Side-chain replacements in a minibinder against a Kwoniella protein

The target was a metallo-beta-lactamase domain-containing protein from Kwoniella, possibly a single domain of it.

Target sequence: MSITVEFHEVVSLPHQQDIFQTTVEVDWFKPFANAFGAVHKRGHPGHHQSPFSYQYIVERPHGGGMMLIDPSLSPVRLGLDQVPDLKIWVVTRGD

Starting minibinder sequence: NDKKLSEKSTSEKVATLRMIVTILERAERRGGTAEGKRALDILEGNDLADISLDRIRELYRVFQ

Structure prediction before any mutation:
């Protein structure tokens, strides 16, 4: 019981060239911040930025809208558990 | 030029999302002001694709 999510990292600092993009299966009941944090390498031991502190924007397929979401919520809690092929933009802070 | 955010190229989306997040962070710091409350209401309560780029740029200028 999962959905397919394409995460796109947007680093807020100027001149950062690393746009991280990965596609993962997110469990229906897992908070999106936990799912992103598990695959996001930039938050490694030298950095204390919680994946819960970033801004998350869901983009529905086929021009179906773009919404800020609370990343502590899961696909089911946001009513996204039946939506195929979500794209989520995650705006992270540089250090 | 009211092209929707969802219709823009990846690079244009990235630039626009950076502006939106900057506005959010600065508006939260000014949350007790009318300008701060208005910006948060616009950005947090709506489909971002329906907000015109000119409006996003106007908000960005207010909070620079």
């Amino acid at each position: 019981m999962s959905i397919t999510v394409e995460f796109h990292e947007v680093v807020s600092l100027p001149h950062q060239q690393d746009i991280f993009q990965t596609t993962v299966e997110v469990d229906w009941f897992k908070p999106f911040a936990n799912a992103f944090g598990a695959v996001h390498k930039r938050g490694h031991p030298g950095h204390h930025q919680s994946p819960f502190s970033y801004q998350y924007i869901v983009e529905r397929p086929h021009g179906g809208g773009m919404m800020l979401i609370d990343p502590s919520l899961s696909p089911v809690r946001l009513g996204l558990d039946q939506v195929p092929d979500l794209k989520i933009w995650v705006v992270t802070r540089g250090d | 030029n009211d092209k929707k955010l969802s219709e823009k190229s990846t690079s244009e989306k990235v630039a626009t999302l950076r502006m939106i997040v900057t506005i959010l962070e600065r508006a939260e710091r000014r949350g007790g002001t009318a300008e701060g409350k208005r910006a948060l209401d616009i950005l947090e309560g709506n489909d971002l694709a329906d907000i015109s780029l000119d409006r996003i740029r106007e908000l960005y200028r207010v909070f620079q």

All structures and binding effects described here were computed, and none was measured.

The first mutant made K13R, L17E, E44Q and L48E in the starting design, the initial baseline. In the binder's first helix, K13 had formed a salt bridge with target E59 and rested on target W89, while L17 lay against target I57 and W89. In a binder loop, E44 had grazed target L68, and L48 had contacted target I57 and M66. The mutant was predicted to bind far more weakly and had no reliable bound structure. Placing two carboxylates against nonpolar side chains was a likely cause.

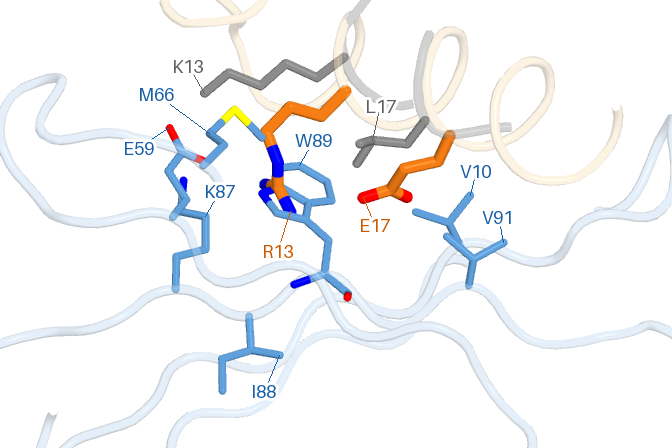
Binder L17E and K13R laid onto the earlier pose, with old side chains gray, new ones orange and target residues, including E59, M66 and W89, blue. Only one of the repeated predictions is pictured each time, with dashes for its possible hydrogen bonds; the text counts only contacts that most of the models share.

R18L and A49I were tried next. Binder R18, in the first helix, had touched target V10 and hydrogen-bonded to the backbone of target V11, while loop residue A49 only brushed target M66. Predicted binding was much weaker, and the binder could not be placed with confidence. Loss of the arginine's hydrogen bond may have contributed, but the two replacements were not separated.

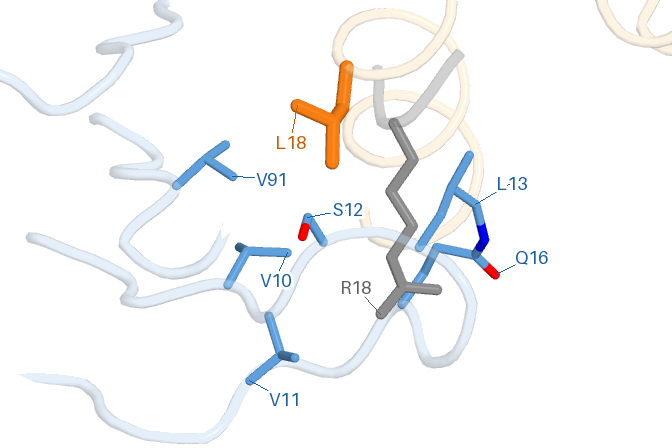
Binder R18L with target V10, V11 and S12.

The third mutant combined L17W, at the binder leucine facing target I57 and W89, with A49M, at the edge of target M66. It was predicted to bind far more weakly than the baseline. No dependable complex emerged, possibly because an indole ring was too large for the space that leucine had filled.

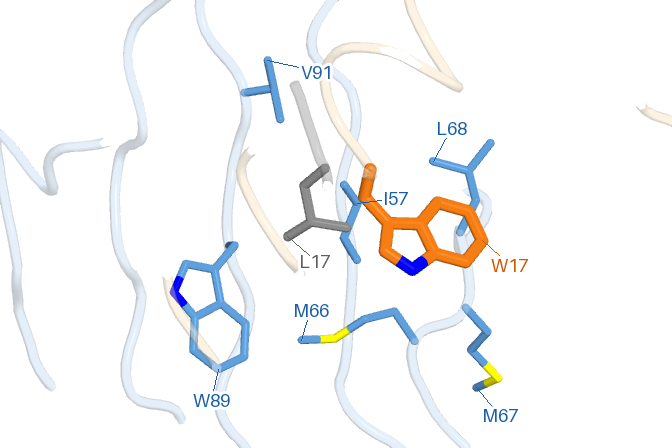
Binder L17W among target I57, M66, W89 and V91.

E44P and D47S both altered the binder loop. E44 had lain just within reach of target L68, and D47 had rested on target G65 while hydrogen-bonding to the backbone of target M66. The pair weakened predicted binding greatly. The binder adopted a different pose, with P44 skimming target G65 and M66 and S47 skimming target E59. Proline may have constrained the loop, or serine may have been unable to hold the aspartate's hydrogen bond.

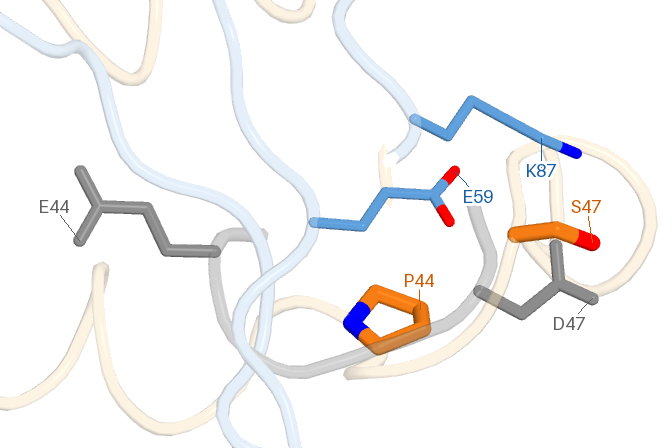
Binder D47S and E44P with target E59 and K87, the old binder laid onto the new pose.

The fifth mutant carried K13R, L17Y, E25D and D47Y. Binder K13 had paired with target E59, L17 had met target I57 and W89, E25 had lightly touched target R93, and D47 had bonded to the backbone of target M66. Much weaker binding was predicted, without a trustworthy pose. The tyrosines could have crowded two closely fitted sites, although any of the four replacements might have contributed.

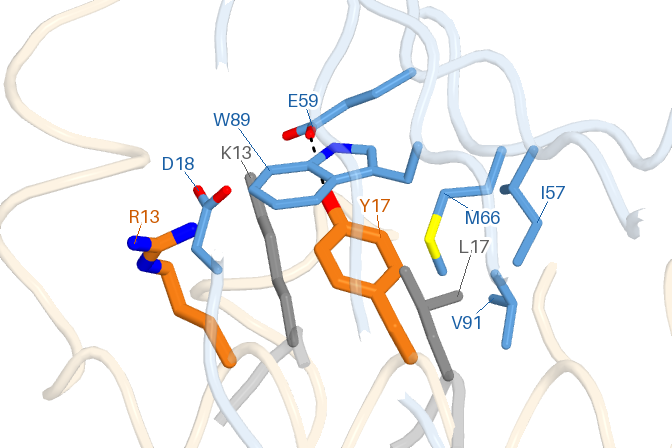
Binder L17Y and K13R with target I57, E59, M66 and W89.

S6L and V21W changed a binder loop serine that grazed target E59 and M66 and a first-helix valine seated against target Q55 and V91. This mutant was predicted to bind far more weakly. Its contacts could not be established, but tryptophan plausibly needed more room than the valine site offered.

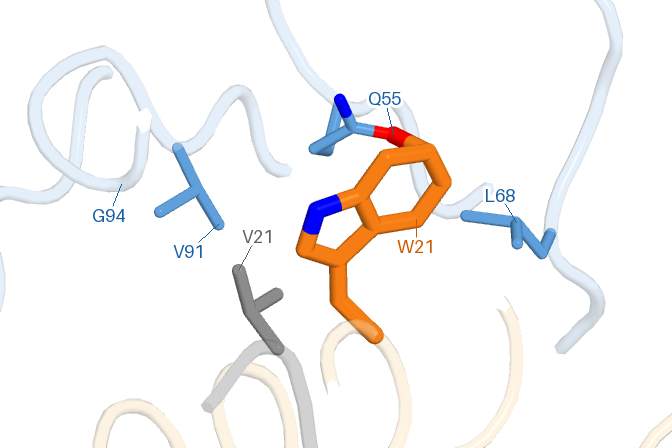
Binder V21W with target Q55, L68 and V91.

L17V shortened the binder side chain facing target I57 and W89, and the accompanying D47E lengthened the one bonded to the backbone of target M66. Predicted binding fell sharply, and no convincing pose remained. Both replacements preserved chemical character, which suggested that reach or shape mattered at one or both positions.

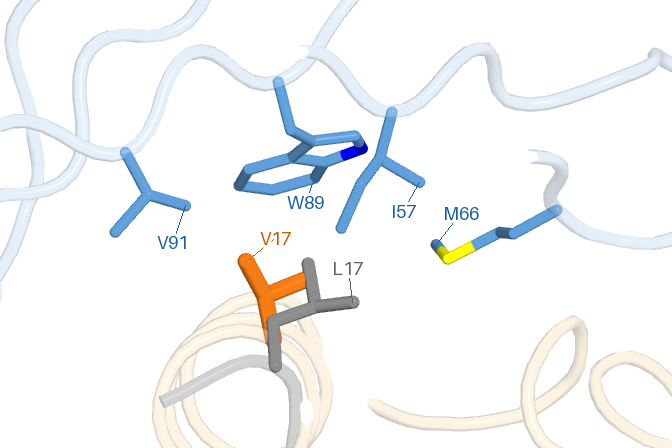
Binder L17V with target I57, M66, W89 and V91.

D47E was then paired with L48V. Binder D47 had lain on target G65, and L48 had contacted target I57 and M66, sharing a backbone-to-backbone hydrogen bond with the latter. The mutant was predicted to bind much more weakly, and its placement was uncertain. A longer acid or a shorter, beta-branched neighbor could have pulled the loop out of alignment with the target strand.

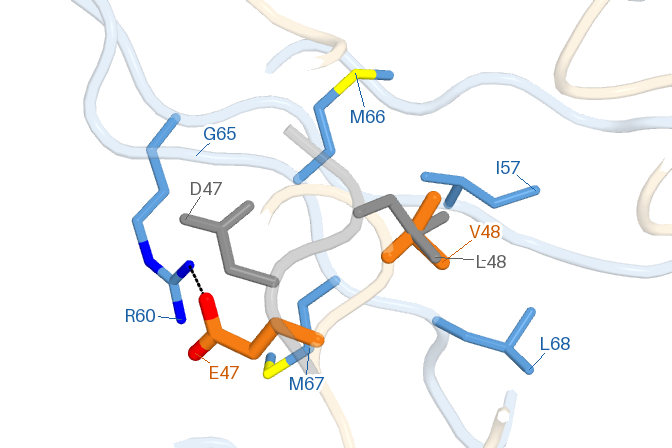
Binder L48V and D47E with target I57, G65, M66 and M67.

The ninth mutant carried A15S and E44Q. Binder A15, in the first helix, had made no lasting target contact, and E44 had only grazed target L68. This mutant was predicted to bind more tightly and became the baseline. S15 still had no steady partner and Q44 remained peripheral, but binder E25 gained a salt bridge with target R93. The benefit may therefore have been indirect, and it could not be assigned to either replacement.

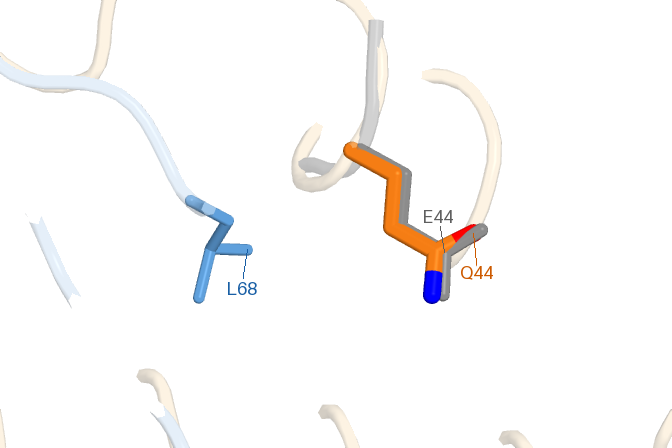
Binder E44Q beside target L68.

On this baseline, N46F and L48Y introduced aromatic rings into the binder loop. N46 had brushed target M66 and M67, whereas L48 had sat against target I57 and M66. The predicted result was far weaker binding. The pose shifted, and neither new residue kept a steady target contact, suggesting that the loop could not seat one or both rings against the strand.

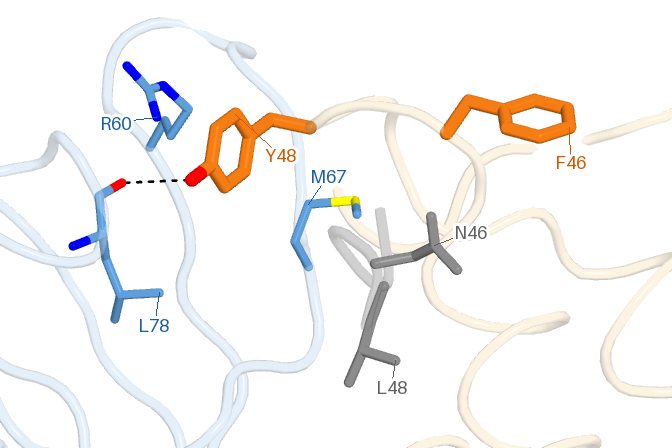
Binder L48Y and N46F with target R60, M67 and L78, the old binder laid onto the new pose.

L5F, K13E, R18H and Q44I came together in the next mutant. Binder L5 had touched target M66, K13 had paired with target E59, R18 had engaged target V10, V11 and S12, and Q44 had skimmed target L68. Binding was predicted to be much weaker, with no reliable complex. Reversing the charge opposite target E59 probably turned attraction into repulsion, though that effect was not isolated.

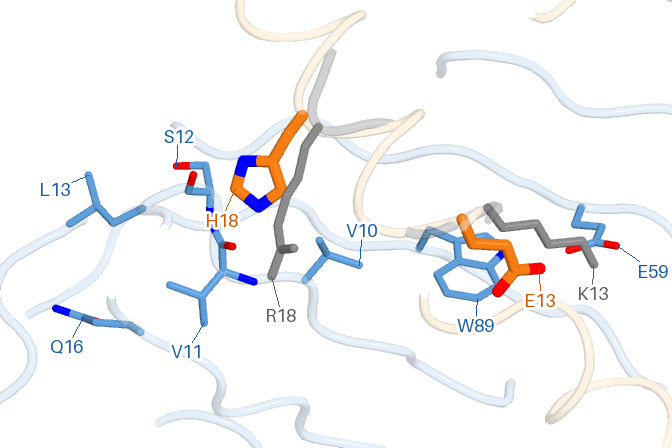
Binder R18H and K13E laid onto the earlier pose, with target V10, S12, E59 and W89.

T10S and L43F affected marginal contacts in the binder's first and second helices, with target W89 and L68 respectively. Predicted binding was essentially unchanged, and the replacements were not kept. Both new residues made the same light contacts as before, and binder L17 additionally reached target M66. These edge positions appeared to tolerate some change in size.

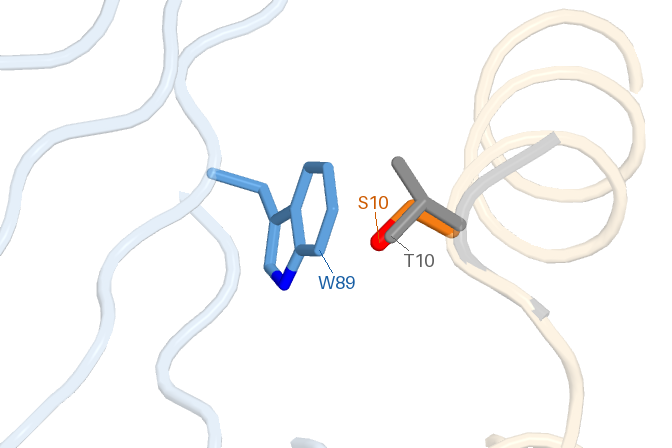
Binder T10S beside target W89.

V14A and R18I lay one turn apart in the binder's first helix. Both old residues had touched target V10, and R18 had also contacted target S12 and the backbone of target V11. The mutant was predicted to bind more tightly, and both replacements entered the baseline. Binder A14 now met target V10 and I19, while I18 lay against target V10, S12 and Q17. Binder T10 settled onto target W89, and binder S11 and S15 gained backbone hydrogen bonds to target Q17. Smaller side chains may have let the helix approach more closely, offsetting the lost arginine bond. Given the earlier result with R18L and A49I, nonpolar character at position 18 was unlikely to be the whole explanation.

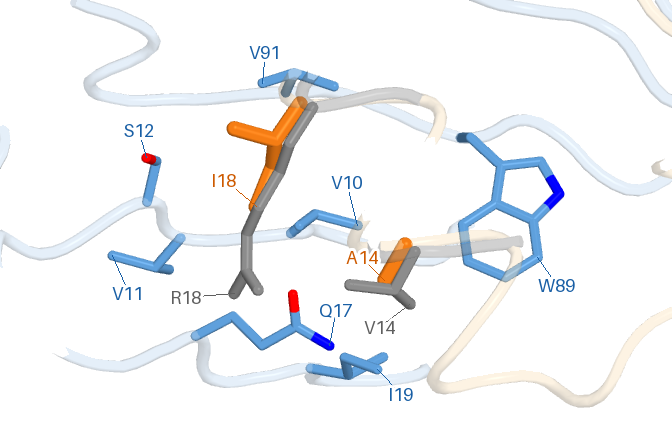
Binder R18I and V14A with target V10, S12, Q17 and I19.

The next mutant combined L17M and G45F. Binder L17 had contacted target I57, M66 and W89, and loop residue G45 had grazed target M67. Predicted binding weakened greatly. M17 kept target I57 and W89 but lost M66, and F45 had no steady partner. Binder S15 gained a hydrogen bond to target Q17, and binder A49 closed onto target M66. These contacts did not explain so large a loss, though the loop may have needed glycine's flexibility.

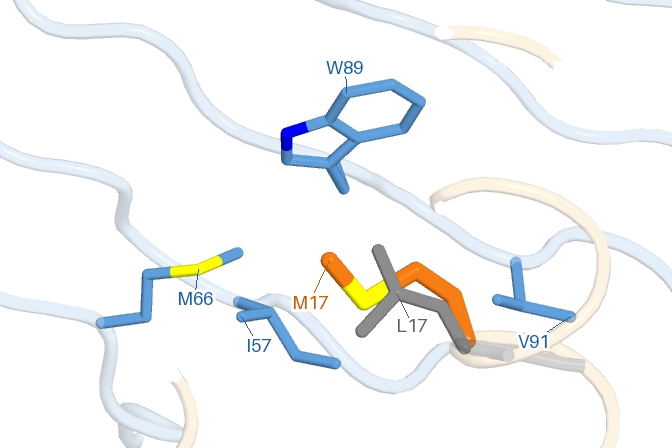
Binder L17M with target I57, M66, W89 and V91.

K13W, I18Y, T22H and Q44I followed. Binder K13 had engaged target E59 and W89, I18 had covered target V10, S12 and Q17, T22 had lacked a steady contact, and Q44 had brushed target L68. The mutant was predicted to bind far more weakly and could not be positioned reliably. Removing the salt bridge and adding large rings to the helix's contact face were both plausible causes.

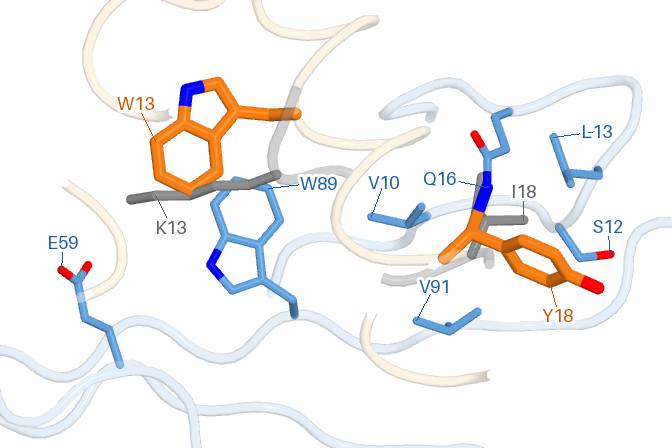
Binder I18Y and K13W with target V10, S12, E59 and W89.

K13F and L24R replaced the binder lysine paired with target E59 and a first-helix leucine resting on target Q55 and L68. Much weaker binding was predicted. F13 lay against target M66 and W89, and R24 hydrogen-bonded to target Q55 while still touching L68. Binder A14, L48 and A49 gained contacts with target Q17, M67 and M66, respectively, but binder T10, A14 and S15 lost interactions with target W89, V10 and Q17. The new contacts apparently did not make up for those losses and the missing salt bridge.

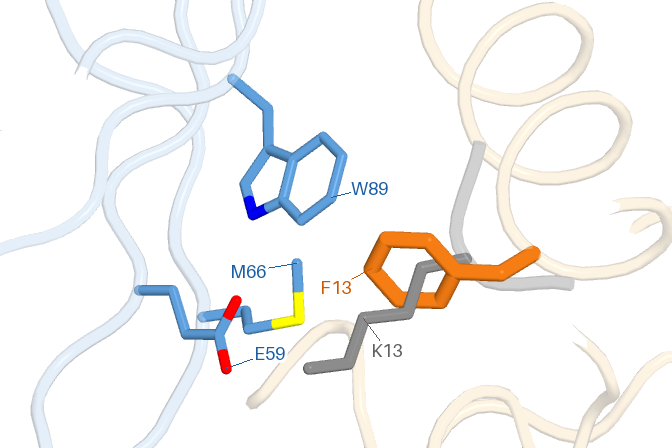
Binder K13F with target E59, M66 and W89.

S6I and D47L made two binder loop positions nonpolar. S6 had rested on target M66, and D47 had touched target G65 and bonded to the backbone of target M66. The mutant was predicted to bind much more weakly, with no dependable pose. A leucine side chain cannot form that hydrogen bond, which offered a likely reason, although S6I could also have contributed.

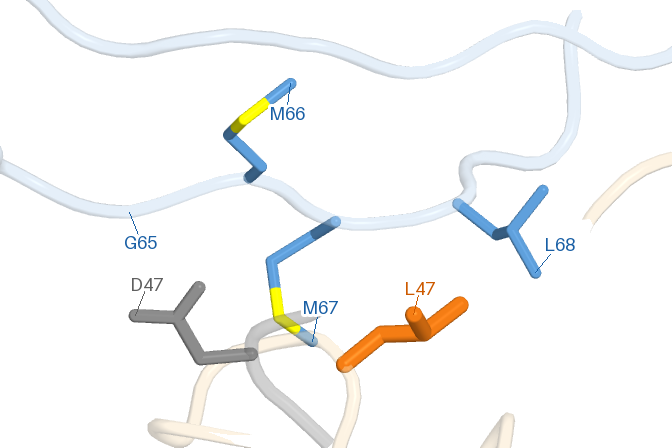
Binder D47L laid onto the earlier pose, with target G65, M66, M67 and L68.

Another mutant carried K8R, A49D, R57E and F63M. Binder A49 had lightly touched target M66, whereas loop residue K8 and third-helix residues R57 and F63 had no steady target contacts. Tighter binding was predicted, and all four replacements were kept. D49 grazed target G65 and M66, and the other three still lacked steady partners. Binder S15 gained a hydrogen bond to target Q17 as binder S11 lost one, though both retained their backbone bonds. These small changes did not clearly explain the gain or single out a replacement.

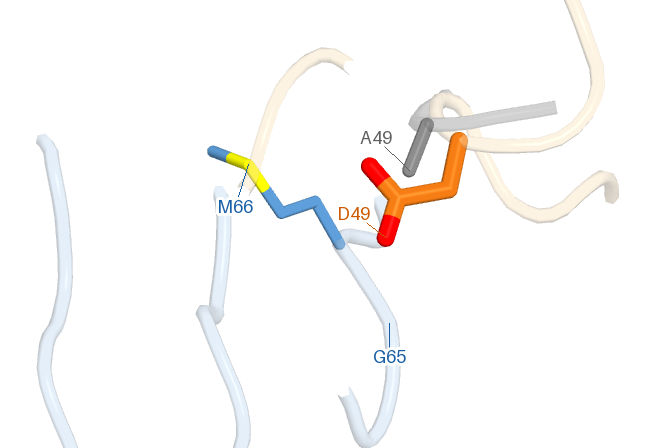
Binder A49D with target G65 and M66.

This mutant was the best design overall and was predicted to bind far more tightly than the starting binder. It carried K8R, V14A, A15S, R18I, E44Q, A49D, R57E and F63M, and its interface was modelled with confidence.

Final sequence: NDKKLSERSTSEKASTLIMIVTILERAERRGGTAEGKRALDILQGNDLDDISLDRIEELYRVMQ

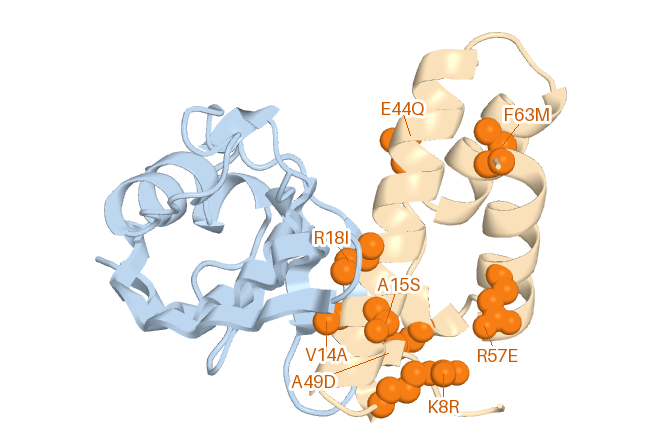
The whole final complex, with the target pale blue, the binder pale orange and side chains that differ from the start as orange spheres.

Overall, the predictions favored a binder that laid one helix and a loop closely against the target's strands. Along the helix, they favored lysine at binder position 13 opposite target E59, glutamate at 25 opposite target R93, and moderately sized aliphatic residues between them: leucine at 17 on target I57 and W89, valine at 21 on target Q55 and V91, and leucine at 24 on target Q55 and L68. Alanine at 14 together with isoleucine at 18 suited the surface around target V10, with serines at 11 and 15 bonding to target Q17. In the loop, aspartate at 47 and leucine at 48 held the backbone of target M66, a residue also contacted by binder L5 and S6.

The predictions disfavored mutants with aromatic rings at binder positions 13, 17, 18, 21 or 45 to 48, acids at 13, 17 or 48, and even conservative replacements at 17, 47 and 48. Because every mutant carried several replacements, these preferences for individual positions remained inferences.